Nanobody mutations against PqqA binding protein

A phenylalanine at the end of a helix marked the chosen site on PqqA binding protein, where two nanobody loops and the framework met it in the starting model. All structures and effects below came from computation, with outcomes judged by interface scoring, and none was measured experimentally.

Target sequence: MNGPSLATTVVPRVGAGFRLQWEPAQDAHVLLYPEGMVKLNPSAGEIMKRCDGERSLGAIVNELETVFNAQGLHGDVEAFVRMAGQQRWLQWD

Starting nanobody: QLQLVESGGGLVQAGGSMRLSCAASRNIAMDTVGWHRQAPGKQRELVAKIFGDTTDYADSVKGRFTISRDNTKNTVYLQMNSLKVEDTAVYYCAAQDFLTNPLYWGQGTQVTVSS

Numbering ran sequentially along each chain, without an antibody scheme. The phenylalanine, target F68, contacted binder M30 in CDR1, F51 in CDR2 and N71 in the framework. Binder F98 and L99 in CDR3 covered a neighbouring patch around target F80. Each candidate was made from and compared with the baseline, the best design up to that point.

1. A29F in CDR1 gave a predicted loss against the starting design. The alanine had only grazed target F68, A70 and L73, and the variant could not be placed reliably. The gap beside those residues may have been too narrow for a ring.

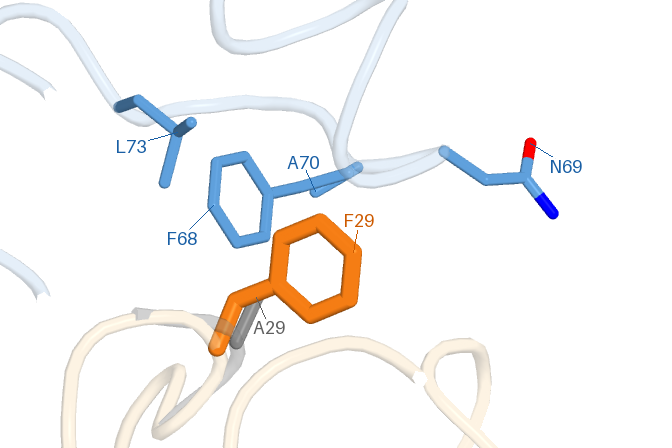
A29F overlaid on the earlier pose, with the old side chain gray, the new one orange and target F68, N69, A70 and L73 blue. These views use one predicted model apiece and draw its polar contacts as dashes; the description keeps to bonds found in a majority of the models.

2. A29R in CDR1 with F98S in CDR3 came out far behind in the prediction. Binder F98 had rested against target S43, I47, D76 and F80, a surface too broad for serine to cover. No dependable pose emerged, and losing the ring could not be separated from adding bulk and charge at position 29.

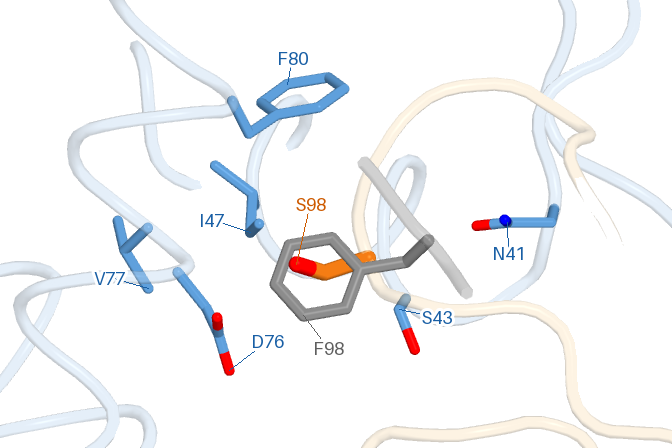
F98S with target N41, S43, I47, D76, V77 and F80.

3. With M30T in CDR1, the modelled interface deteriorated. Methionine had lain against target S43, L64, F68 and L73 while its backbone hydrogen-bonded to S43. The variant's placement was uncertain, but short, branched threonine probably could not reach as far into this largely hydrophobic patch.

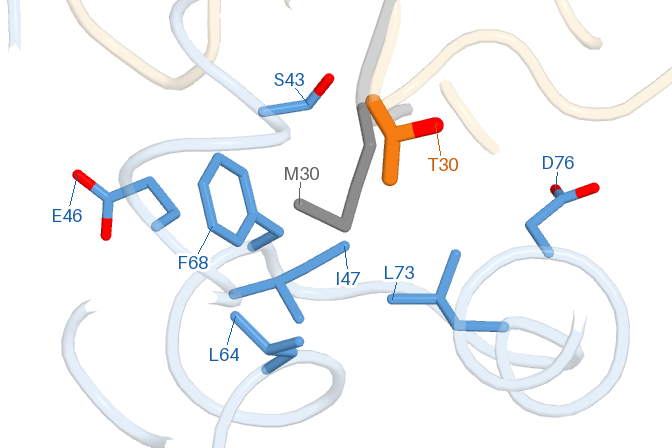
M30T overlaid on the earlier pose, near target S43, L64, F68 and L73.

4. F98Y in CDR3 scored about level with the baseline and was not kept. Tyrosine preserved the ring's packing and added hydrogen bonds to target S43, the D76 side chain and the backbone of D76 and V77, while binder N101 lost its bond to target N41. That loss and the cost of burying a hydroxyl may have offset the new bonds.

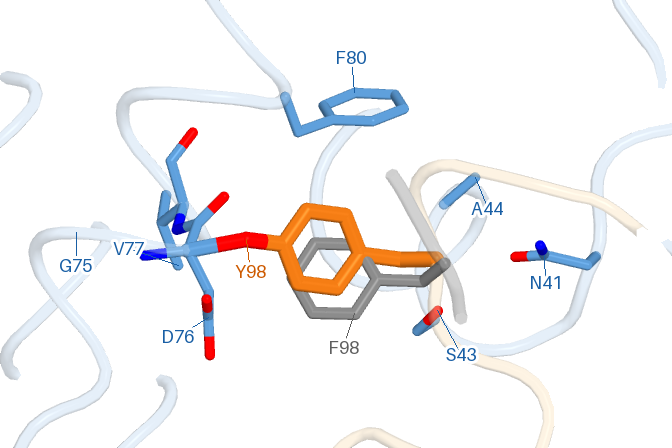
F98Y with target N41, S43, D76, V77 and F80.

5. M30Y was inferior by the score. The methionine's fit among target L64, F68 and L73 gave way to an unresolved pose. Taken with the threonine result, this suggested that the patch preferred a long, flexible, nonpolar chain to either a short branch or a rigid ring.

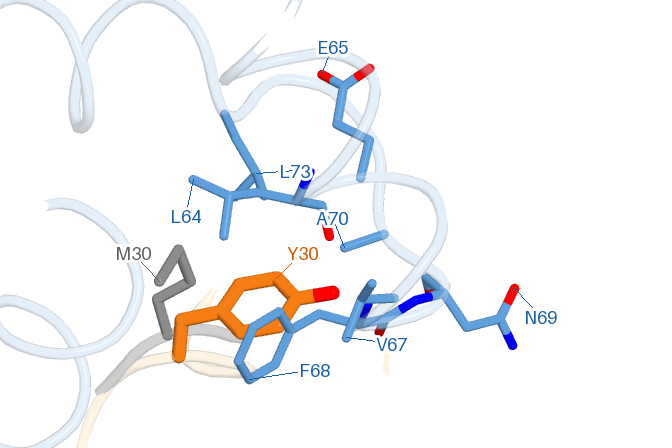
M30Y overlaid on the earlier pose, near target L64, V67, F68 and L73.

6. N101L in CDR3 left the prediction essentially unchanged, and the baseline stayed. Asparagine had hydrogen-bonded to target N41, whereas leucine found no lasting contact. The backbone of binder D97 bonded to N41 instead, which may have compensated.

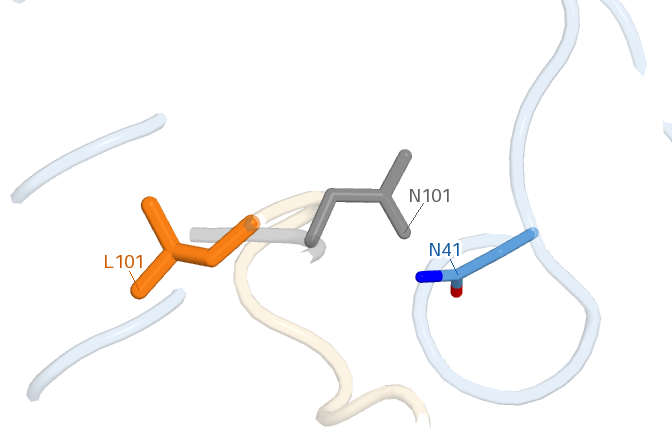
N101L beside target N41.

7. T32I in CDR1 produced a large predicted loss. Threonine had merely brushed target P42, and the variant had no trustworthy pose. So light a contact did not explain the size of the effect; replacing the hydroxyl with extra hydrocarbon may have disturbed the nanobody's own loop.

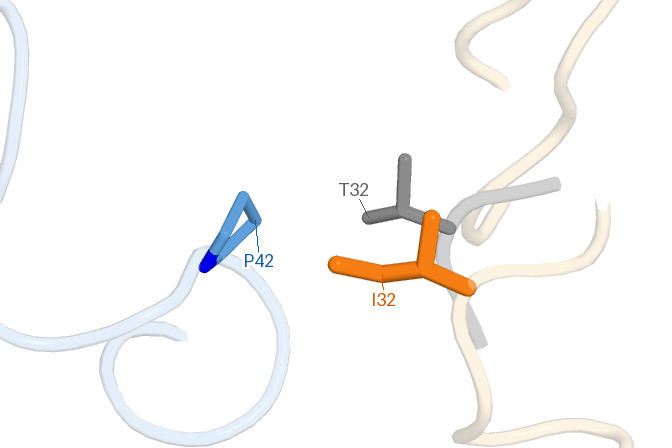
T32I beside target P42.

8. N27R and M30W, both in CDR1, came out behind in the prediction. Binder N27 had hydrogen-bonded to the backbone of target Q71, and M30 had occupied the patch beside target F68. The model did not settle on an arrangement for the two larger side chains, and either could have been responsible.

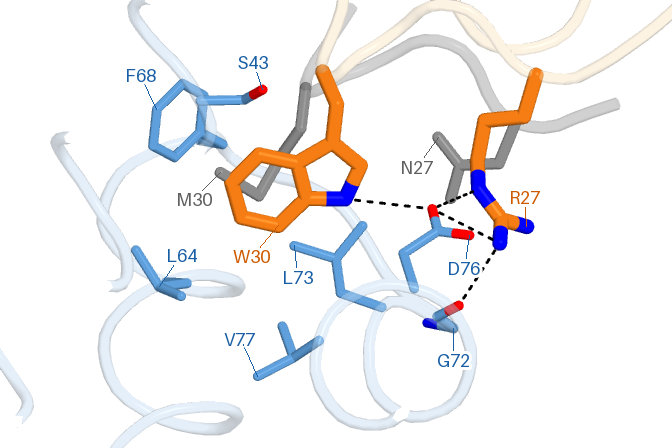
M30W and N27R with target S43, L64, F68, G72 and L73.

9. G52M in CDR2 produced a large predicted gain and became the baseline. Glycine had scarcely reached target F68, whereas methionine lay against E46, V67 and F68, probably covering nonpolar surface that had been left open. Binder M30 also gained target V77, and binder N71 added packing against target A70 and a hydrogen bond to the N69 backbone. Binder F98 gave up its contact with target I47.

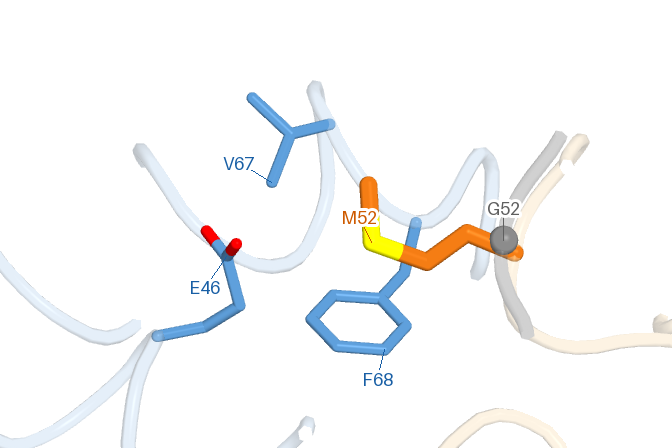
G52M with target E46, V67 and F68.

10. F51D in CDR2 was far inferior to the new baseline by the score. The ring had contacted target P42, S43, E46 and F68; aspartate kept P42 and hydrogen-bonded to S43. Binder M30 lost target F68 and V77 while gaining D76, and binder M52 traded target V67 for P42 and S43. Polar bonds apparently could not replace the hydrophobic cover around F68.

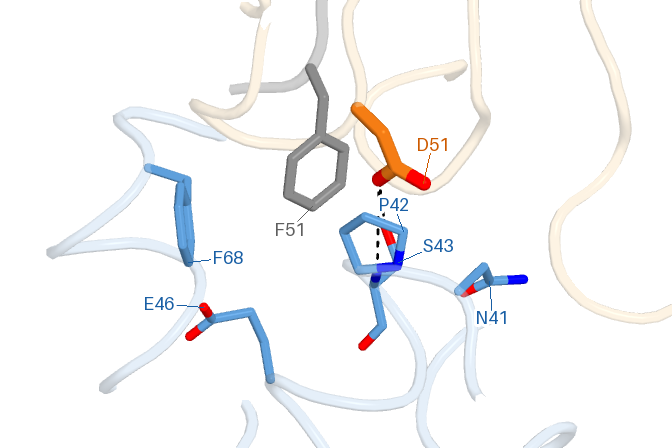
F51D with target N41, P42, S43, E46 and F68.

11. With N27I and M30Y together, the modelled interface deteriorated sharply. Isoleucine could not supply asparagine's side-chain hydrogen bond to the target Q71 backbone, and tyrosine at position 30 had already been unfavorable alone. Both may have contributed, although no reliable pose was available to show how.

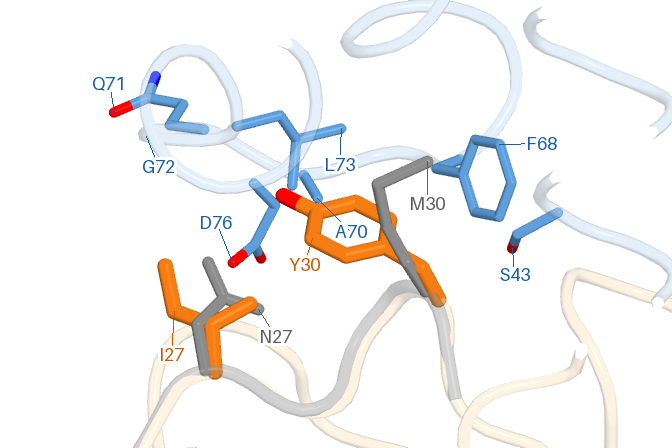
M30Y and N27I overlaid on the earlier pose, near target S43, F68, Q71 and L73.

12. N27G alone fell far behind in the prediction. The nanobody adopted a different pose, in which the bond to target Q71 was replaced by one between the glycine backbone and that of target K39. Asparagine may have helped hold CDR1 in register, while glycine would have allowed the loop more freedom.

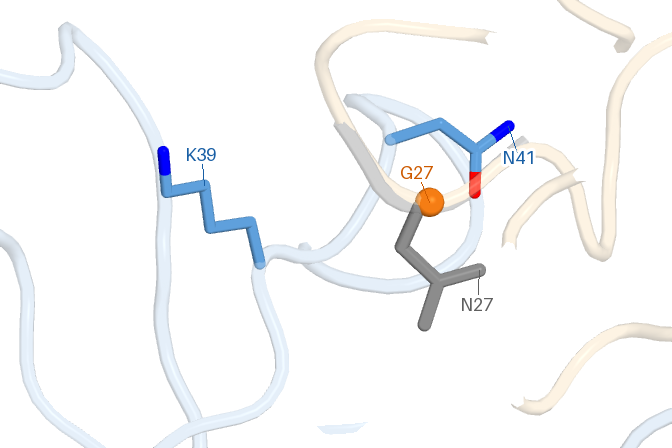
N27G near target K39 and N41, with the old binder overlaid on the new pose.

13. For L99W in CDR3, the predicted loss was large. Leucine had sat against target A79 and F80 on a helix face, and the tryptophan variant could not be positioned with confidence. Its indole was plausibly too bulky for that spot, despite being hydrophobic.

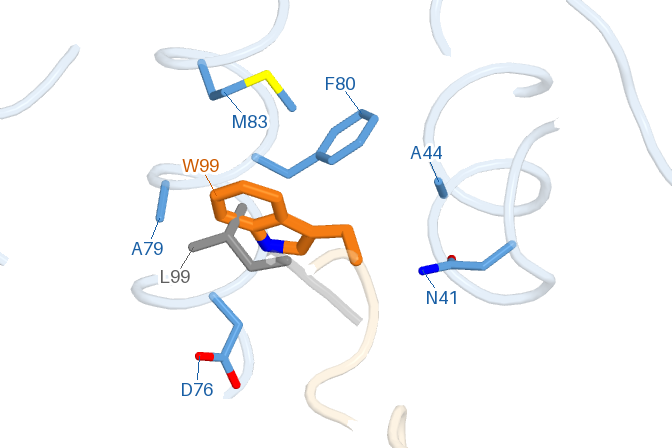
L99W with target N41, D76, A79, F80 and M83.

14. T54S in CDR2 with P102G in CDR3 came out ahead in the prediction, and both joined G52M in the baseline. Neither position had a persistent target contact before or after, so contacts did not account for the gain. Altered loop flexibility was a possible cause, but neither mutation was tried alone.

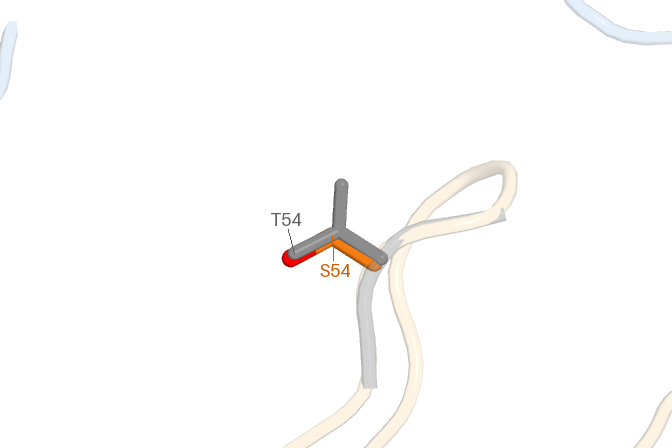
T54S, with no target residue close enough to be drawn.

15. F98Q was markedly inferior to this baseline by the score. Phenylalanine had pressed against target S43, D76 and F80, with its backbone hydrogen-bonded to N41. Glutamine made only a hydrogen bond to target D76, in a changed pose. Since tyrosine had been tolerated, the aromatic ring seemed to be the feature that mattered.

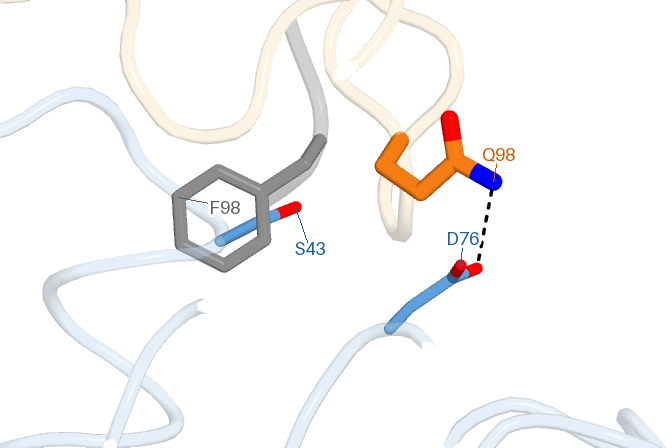
F98Q near target S43 and D76, with the old binder overlaid on the new pose.

16. Pairing L99W with N101I in CDR3 led to a large predicted loss. Leucine's packing against target A79 and F80 and asparagine's bond to target N41 gave way to an uncertain placement. Tryptophan was the likelier cause, because it had been damaging alone while a leucine at position 101 had been neutral.

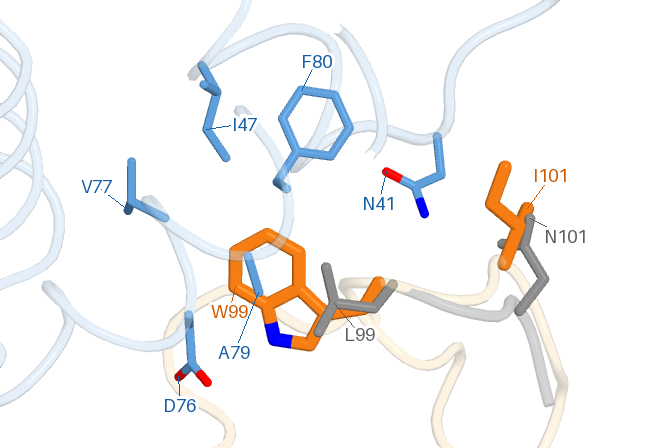
L99W and N101I with target N41, I47, D76, A79 and F80.

17. A29F combined with F98Q finished far behind in the prediction. In a different pose, binder F29 lay against target A79, F80 and M83, away from alanine's place near target F68, and binder Q98 hydrogen-bonded to target D76. Each mutation had been unfavorable alone, and the new ring's packing apparently did not make up for the original arrangement.

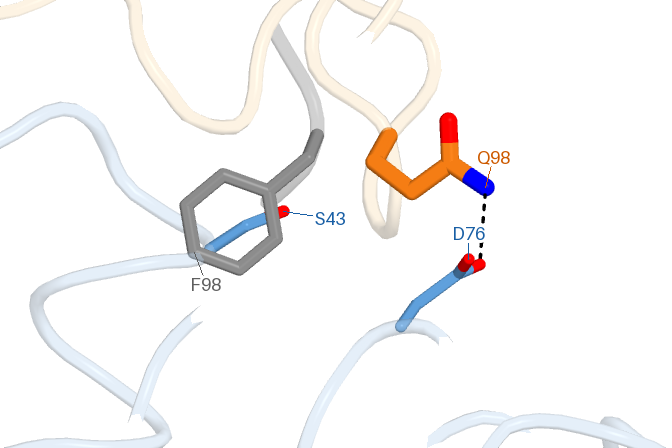
F98Q beside target S43 and D76, with the old binder superposed on the new pose.

18. With F51R, the modelled interface deteriorated. Phenylalanine had touched target P42, S43 and F68, and arginine retained only P42. Binder M30 lost target F68, binder M52 exchanged target V67 for S43, and binder N71 lost its bond to the target N69 backbone. Binder D53 also came close to the like-charged target E46. As with aspartate, a charged group seemed a poor substitute for the ring.

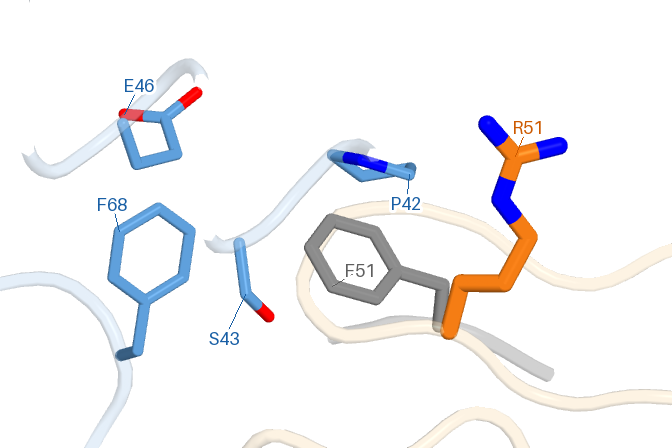
F51R with target P42, S43, E46 and F68.

The best design overall was candidate 14, carrying G52M, T54S and P102G. It came out far ahead of the start in the prediction, and its interface was modelled with confidence.

Final nanobody: QLQLVESGGGLVQAGGSMRLSCAASRNIAMDTVGWHRQAPGKQRELVAKIFMDSTDYADSVKGRFTISRDNTKNTVYLQMNSLKVEDTAVYYCAAQDFLTNGLYWGQGTQVTVSS

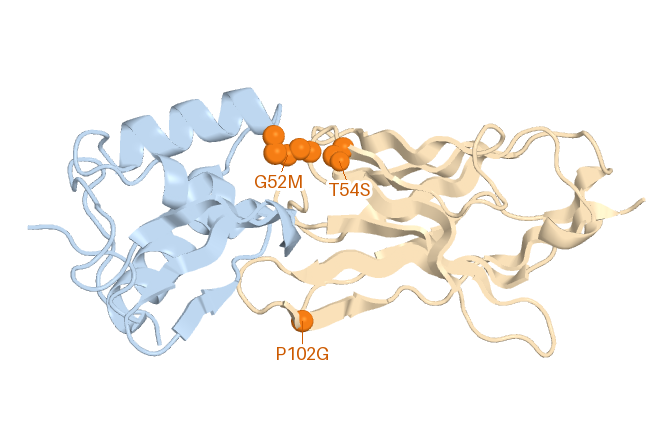
The whole final complex, with the target pale blue, the binder pale orange and the side chains that differ from the start as orange spheres.

The predictions favored a binder that surrounded target F68 with well-fitted nonpolar side chains: a flexible methionine at position 30, phenylalanine at 51, and a methionine at 52 that extended the cover to target E46 and V67. Around target F80, they favored an aromatic ring at binder position 98, either phenylalanine or tyrosine, and leucine over tryptophan at 99. Binder N27 and N71 hydrogen-bonded to the target backbone between F68 and Q71, although N71 was never varied. The bond from binder N101 to target N41 appeared replaceable, and binder S54 and G102 were supported only as a pair.

The predictions argued against added bulk at binder positions 29, 32 and 99, threonine or a ring at 30, either charge at 51, glycine at 27, and a polar side chain without a ring at 98. At positions 51 and 98, they favored keeping aromatic packing over trading it for new hydrogen bonds.